# Fitting a minibinder to a peptidase M15C domain

The binder covered a mixed surface of aromatic side chains, charged groups and polar loops on a peptidase M15C domain-containing protein. All structures and binding effects described here were predicted by computation, not measured.

Target sequence: MSLNREQAAFLQHVAELIRKAPEYGLLLTAGELYRTPEQQALHIKNGRSKTMNSRHLDRMAVDLNFFEIGPDHSLKLVYDGDGVRRLGAFWESLDPANRWGGNWSSFKDTPHFERGKSPGSPSAVA

Starting binder, 64 residues: MTIQELLDLAKARAETGEPFTLEERKSFKRQFKALTKGLPPSEDLERARNILDRAMGLPPYRFY

Modelled complex:
Amino acid sequence: MSLNREQAAFLQHVAELIRKAPEYGLLLTAGELYRTPEQQALHIKNGRSKTMNSRHLDRMAVDLNFFEIGPDHSLKLVYDGDGVRRLGAFWESLDPANRWGGNWSSFKDTPHFERGKSPGSPSAVA
Amino acid sequence: MTIQELLDLAKARAETGEPFTLEERKSFKRQFKALTKGLPPSEDLERARNILDRAMGLPPYRFY
Repeated sequence: MSLNREQAAFLQHVAELIRKAPEYGLLLTAGELYRTPEQQALHIKNGRSKTMNSRHLDRMAVDLNFFEIGPDHSLKLVYDGDGVRRLGAFWESLDPANRWGGNWSSFKDTPHFERGKSPGSPSAVA
Repeated sequence: MTIQELLDLAKARAETGEPFTLEERKSFKRQFKALTKGLPPSEDLERARNILDRAMGLPPYRFY
């Protein structure tokens, strides 16, 4: 599958993710969608990143903020919870290439959603 | 203290909804630097730093 076909599939899945979130009691705001090579170099220079290898550079990763809506309509930022875990599972159900950062064992990253590069890359399995 | 414990503290602090002060950001950055001193570059450490920065409200564009 070409890189552009992969990027299009990713974007469609992000749209599905956004529409799903309210069913799990979540409001989303966008974090980082695309990181230019210049932005990645700046992260390396500032000690935030040690490599140029990032799925954000390929436009196949997104970081999202999760908010629960309280009874007073206030928003509470959350990093975990049943809604967040359901949303992560939903993301991975859309395609075998989809990876949710909340399933990573080395620094769990629940805001992070991505599409892997390698055909047949193993899914995270317990 | 482990890297994971530092990240969990930053997440808990962010969940209060109050913006981080400059002193708090400096403290978290200093602790992260100390915990990662001498470690080789890796995707895991980049992930950890991105998690920390995101919790502190530090987008990439704030440093250009």

On the target, the site took in loop residues Gly47 to Thr51, Tyr79 and much of Trp104 to Asp109, along with strand residues including Asp63, Asn65 and Leu77. The binder faced it mainly with helices 1 and 3. Each design was made from, and compared with, the best one so far, called the template.

## Design 1: F63Y

With F63Y, the modelled interaction got stronger, and this design became the template. The replacement added a hydroxyl in the binder's C-terminal loop. The pose shifted, but neither ring made steady contact with the target, so the contacts did not explain the gain.

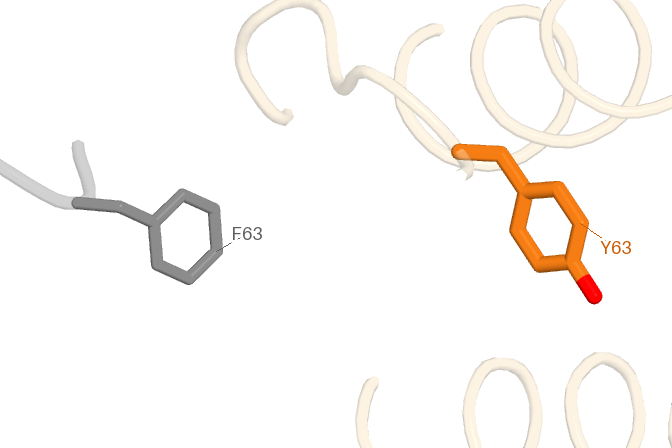
F63Y, with the old side chain in gray and the new in orange; target residues, blue in the close-ups, are too distant to appear here. Dashes in these pictures mark polar contacts in a single prediction; the description keeps to bonds found in a majority of the models.

## Design 2: R47Y, I51Q

The helix 3 replacements R47Y and I51Q scored far below the template and were dropped. Binder Arg47 had rested against target Trp104 and Phe107 and hydrogen-bonded to the Ser106 backbone, while binder Ile51 had touched Phe107 and Asp109. No reliable pose emerged. A rigid ring at 47 or a polar amide at 51 may have fitted this aromatic patch poorly.

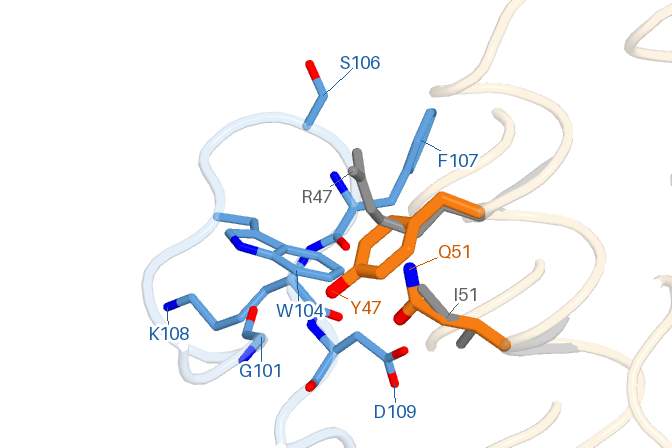
R47Y and I51Q overlaid on the template's pose, near target Trp104, Phe107 and Asp109.

## Design 3: R54F

R54F, in helix 3, was strongly disfavored by the calculation and was not kept. Binder Arg54 had formed salt bridges with target Asp63 and Asp109. In a shifted pose, phenylalanine still touched Asp63 and Pro111 and reached Asn65, but could not pair with either carboxylate. Binder Arg47 also lost its backbone hydrogen bond to target Ser106. Packing apparently could not substitute for positive charge here.

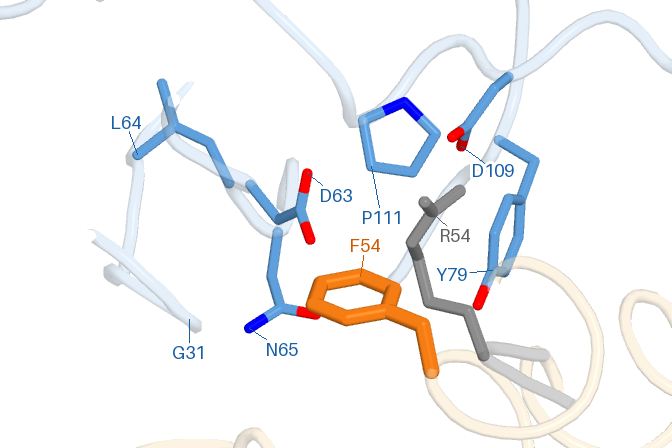
R54F among target Asp63, Asn65, Asp109 and Pro111.

## Design 4: K11A

K11A made the modelled interaction much weaker, so the template stood. Lys11, in binder helix 1, had lain against target Tyr79, and with alanine the binder could not be placed with confidence. Lysine's long hydrocarbon stem can cover an aromatic ring, a role for which a methyl group was probably too short.

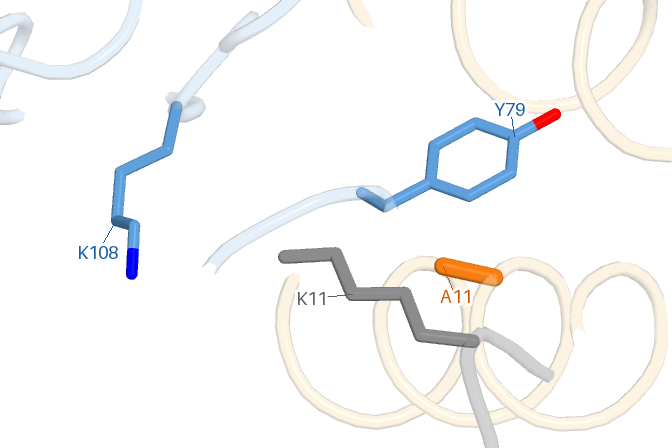
K11A beside target Tyr79 and Lys108.

## Design 5: I3M, A14L, R47K, R54S

Combining I3M and A14L in helix 1 with R47K and R54S in helix 3 gave a design that scored far lower and was discarded. Binder Ile3 and Arg47 had both touched target Phe107, while Ala14 had only grazed target Leu77 and Tyr79. The new pose was uncertain. Serine could not maintain Arg54's salt bridges, a plausible cost, though no replacement was isolated.

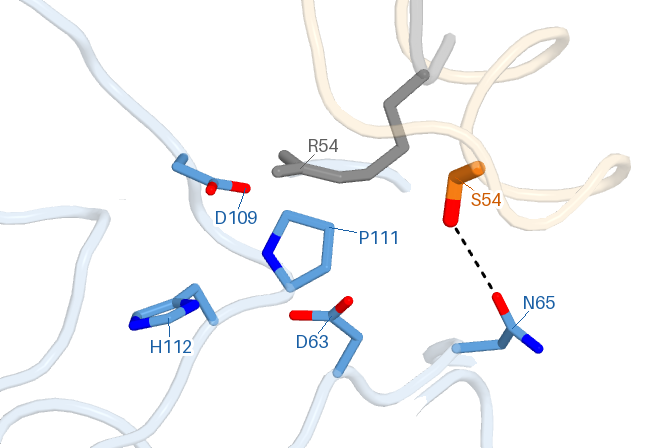
R54S near target Asp63, Asn65 and Asp109.

## Design 6: K11E, E43P

The calculation heavily disfavored K11E with E43P, and neither was retained. Binder Glu11 still lay against target Tyr79, and position 43, in helix 3, had no steady contact before or after. As the pose moved, binder Asp53 gained a salt bridge to target Arg48, but binder Asp44 and Arg47 lost packing against target Ser106 and Phe107, respectively. Either the charge reversal or proline's backbone constraint could have been responsible.

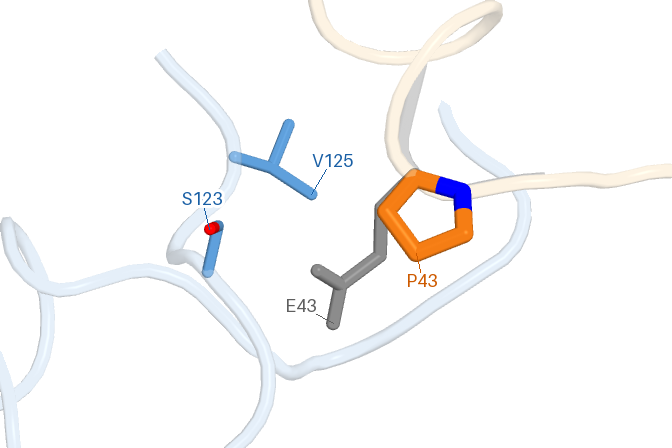
E43P near target Ser123 and Val125, with the old binder laid onto the new pose.

## Design 7: E46T, R47L

E46T and R47L, neighbors in helix 3, greatly weakened the modelled interaction and were set aside. Binder Glu46 had held no steady contact in the template. Leucine could offer target Trp104 a nonpolar surface but could not reproduce Arg47's hydrogen bond to Ser106. Without a dependable pose, the cause remained open.

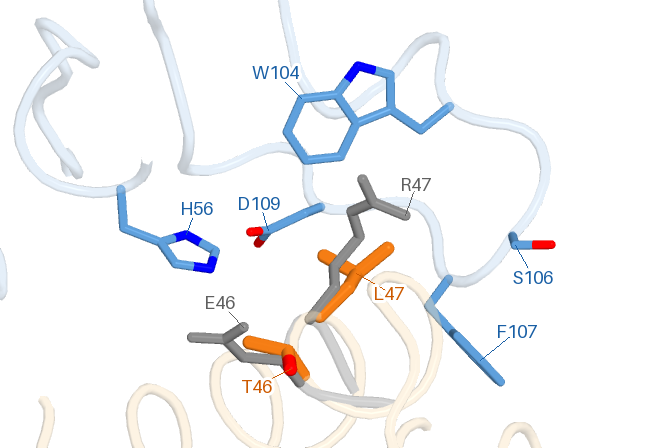
R47L and E46T overlaid on the template's pose, near target Trp104, Ser106 and Phe107.

## Design 8: E15Q, R47I, R49H, R54K

The design carrying E15Q, R47I, R49H and R54K scored above the template and replaced it. The pose shifted. In helix 1, Gln15 hydrogen-bonded to the backbone of target Leu77, whereas Glu15 had used that of Tyr79, and it touched both residues.

In helix 3, Ile47 kept only the Trp104 contact, so arginine's hydrogen bond was dispensable in this setting. Unlike Arg49, His49 steadily engaged the target, bonding to the Gly47 backbone and leaning on Arg48, perhaps because a mostly neutral ring avoids charge repulsion. Lys54 preserved both salt bridges, and binder Glu46 gained a hydrogen bond to target Ser49. The gain belonged to the set as a whole.

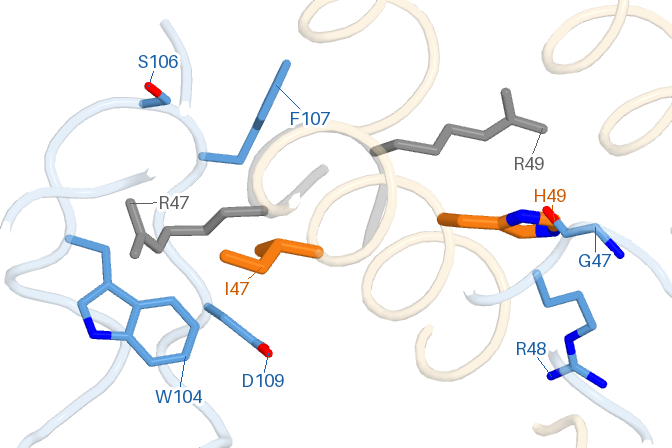
R47I and R49H with target Gly47, Arg48, Trp104 and Phe107.

## Design 9: L45M, I47F, N50D, P60V

L45M, I47F and N50D in helix 3, together with P60V in the following loop, fell far below the template and were abandoned. Binder Leu45 had made no steady contact, and Asn50 had just brushed target Arg35 and His43. Binder Pro60 had touched target Glu32 and His43, with backbone hydrogen bonds to His43 and Arg48. No trustworthy pose was found. Valine may have loosened that loop, or phenylalanine may have crowded target Trp104.

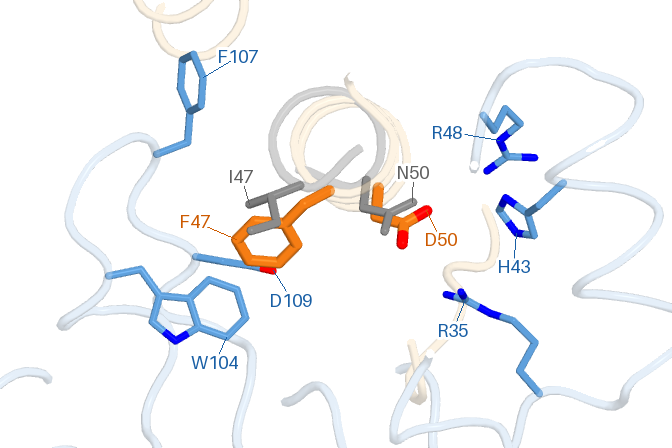
I47F and N50D overlaid on the template's pose, near target Arg35, His43 and Trp104.

## Design 10: Y61D, Y63F

The calculation favored Y61D with Y63F, and this became the template. Both lay in the binder's C-terminal loop. Asp61 gave up the contacts Tyr61 had made with target Gln39, Leu42 and His43, while position 63, phenylalanine once more, still had no steady partner. Binder Leu58 gained contact with target Asn65. The loop may have settled differently, but the contacts explained the gain only in part.

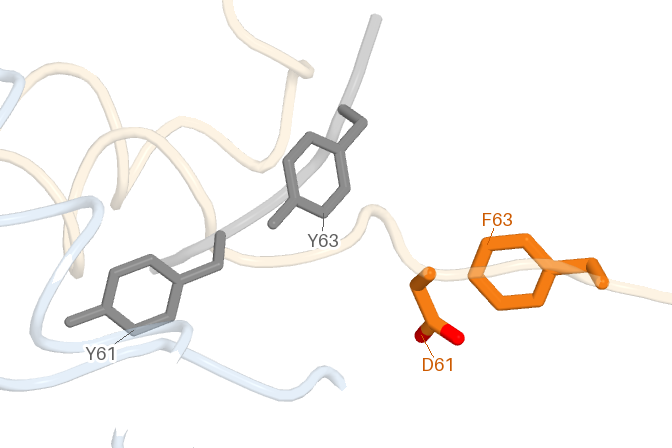
Y61D and Y63F, with the old binder laid onto the new pose and no target residue near enough to draw.

## Design 11: L7M, K11R, D44E, E46S

The modelled interaction became far weaker with L7M, K11R, D44E and E46S, and all were dropped. In helix 1, Leu7 and Lys11 had covered target Phe107 and Tyr79. In helix 3, Asp44 had hydrogen-bonded to target Ser106, and Glu46 to Ser49 and the Lys50 backbone. Three replacements were conservative, yet the pose became unreliable, suggesting that side-chain reach and shape mattered somewhere in this set.

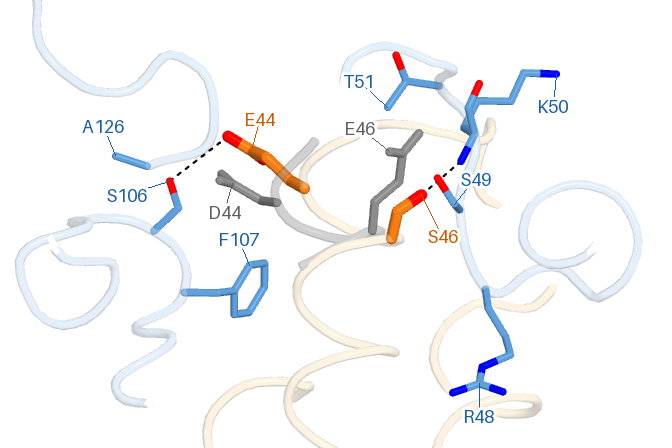
E46S and D44E near target Ser49, Lys50, Ser106 and Phe107.

## Design 12: D44S

D44S alone scored far below the template and was not adopted. Asp44, in binder helix 3, had hydrogen-bonded to target Ser106 and nestled against it and Phe107. With serine, the binder's placement was uncertain. A small neutral hydroxyl probably could not match the carboxylate's reach and hydrogen-bonding geometry.

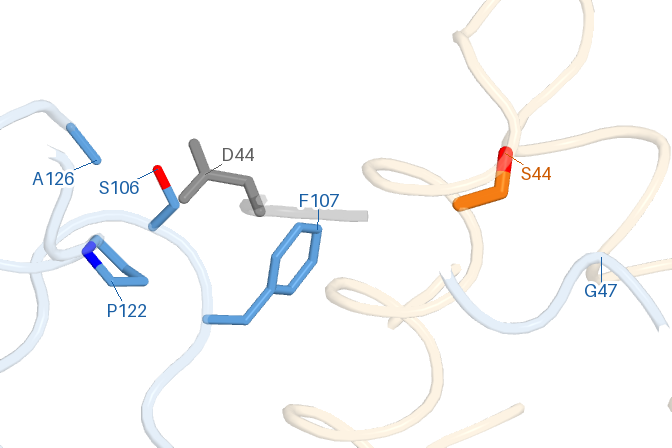
D44S overlaid on the template's pose, beside target Ser106 and Phe107.

## Design 13: K11M, A48I, A55M, L58F

K11M, A48I, A55M and L58F were sharply disfavored by the calculation, leaving the template unchanged. Binder Lys11 had met target Tyr79. In helix 3, Ala48 had sat against target Phe107 and Ala55 had skimmed Tyr79, while loop residue Leu58 had touched target Asn65 and Leu77. No convincing pose resulted. Three side chains grew, so crowding was plausible, but position 11 also lost its charge.

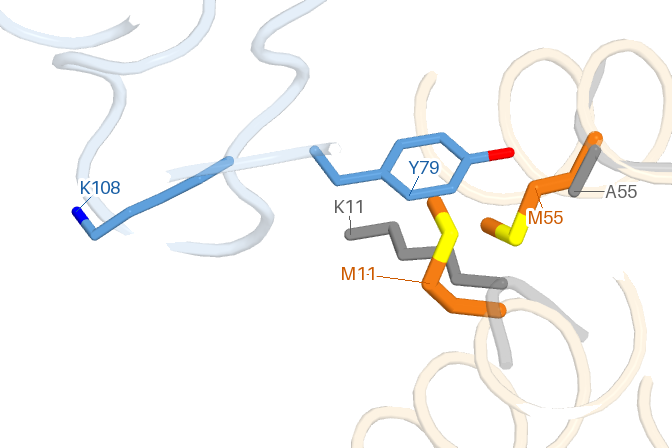
K11M and A55M overlaid on the template's pose, near target Tyr79 and Lys108.

## Design 14: Q15W, D44Q

Q15W in helix 1 and D44Q in helix 3 left the modelled interaction much weaker and were discarded. The pose could not be trusted. Tryptophan may have been too bulky for binder Gln15's place against target Leu77 and Tyr79. Glutamine, longer than Asp44 and uncharged, may have disturbed the hydrogen bond to target Ser106.

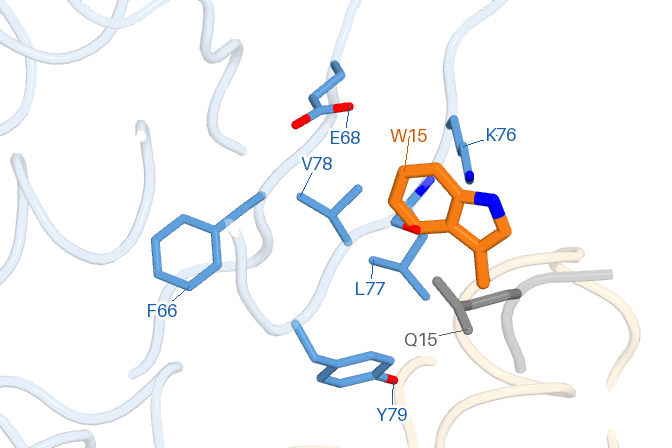
Q15W overlaid on the template's pose, near target Lys76, Leu77 and Tyr79.

## Design 15: Q4D, E43K, D44G, L58F

A design with Q4D, E43K, D44G and L58F scored far lower and was not kept. Gln4, in binder helix 1, had touched target Phe107, whereas Glu43 had lacked a steady partner. Glycine removed the side chain that bonded to target Ser106, and phenylalanine again added bulk near target Asn65 and Leu77. The pose was doubtful. Losing Asp44 was a likely contributor, given design 12.

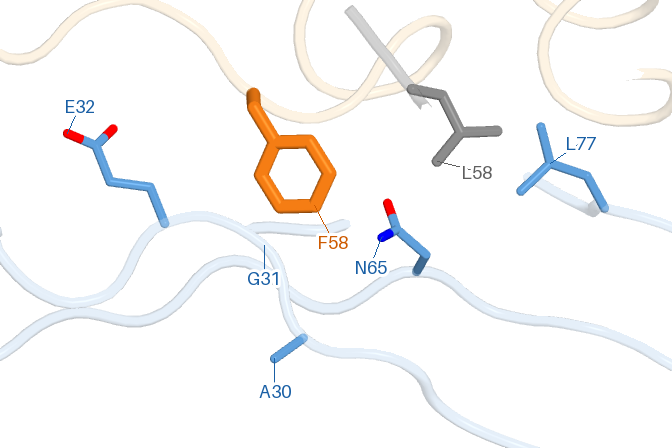
L58F overlaid on the template's pose, near target Glu32, Asn65 and Leu77.

## Design 16: I3Q, K54Q

Under I3Q and K54Q, the modelled interaction weakened greatly, and the template stayed. Ile3, in binder helix 1, had given target Phe107 a nonpolar neighbor, and Lys54, in helix 3, had paired with target Asp63 and Asp109. No secure pose was obtained. Losing that charge fitted the pattern of designs 3 and 5, though a polar residue at 3 may also have hurt.

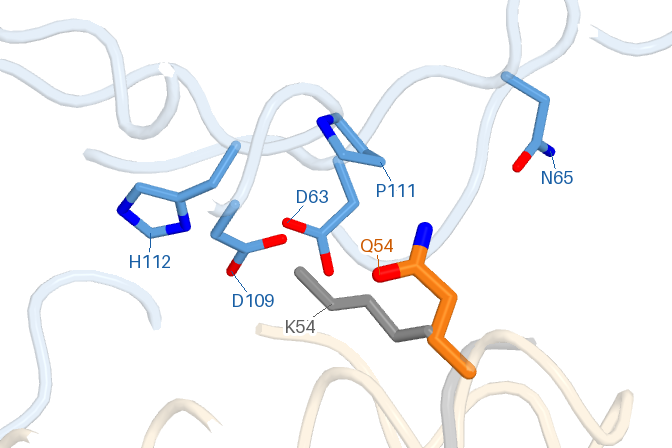
K54Q overlaid on the template's pose, near target Asp63, Asn65 and Asp109.

## The resulting binder

Design 10 was the best overall, scoring far above the starting binder with a confidently predicted interface. It carried E15Q, R47I, R49H, R54K and Y61D, with position 63 back at phenylalanine.

Final sequence: MTIQELLDLAKARAQTGEPFTLEERKSFKRQFKALTKGLPPSEDLEIAHNILDKAMGLPPDRFY

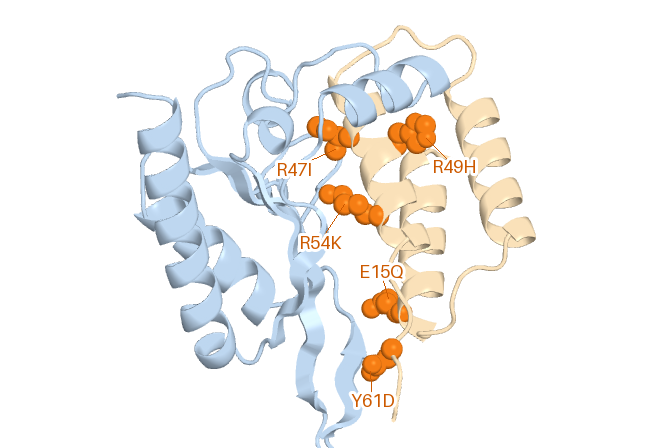
The whole complex, with the target in pale blue, the binder in pale orange and side chains that differ from the start as orange spheres.

## What this target wants from a binder

Single replacements gave the clearest evidence. The predictions favored a positive side chain at binder position 54 for target Asp63 and Asp109, aspartate at 44 for target Ser106, and lysine at 11 against target Tyr79.

The rest was inferred from contacts and combined replacements. The best model surrounded target Phe107 with mostly nonpolar binder residues: Ile3, Gln4, Leu7, a small Ala48 and Ile51. Binder Ile47 met target Trp104, and Gln15 and Leu58 flanked target Leu77. Binder Glu46 hydrogen-bonded to target Ser49 and Lys50, while binder His49 and Asp53 offered target Arg48 a ring and an opposite charge.

The predictions argued against neutralizing position 54 or replacing Asp44 or Lys11. More tentatively, they disfavored aromatic rings at 15, 47 and 58, added bulk at 48 and 55, and polar residues at 3 and 51.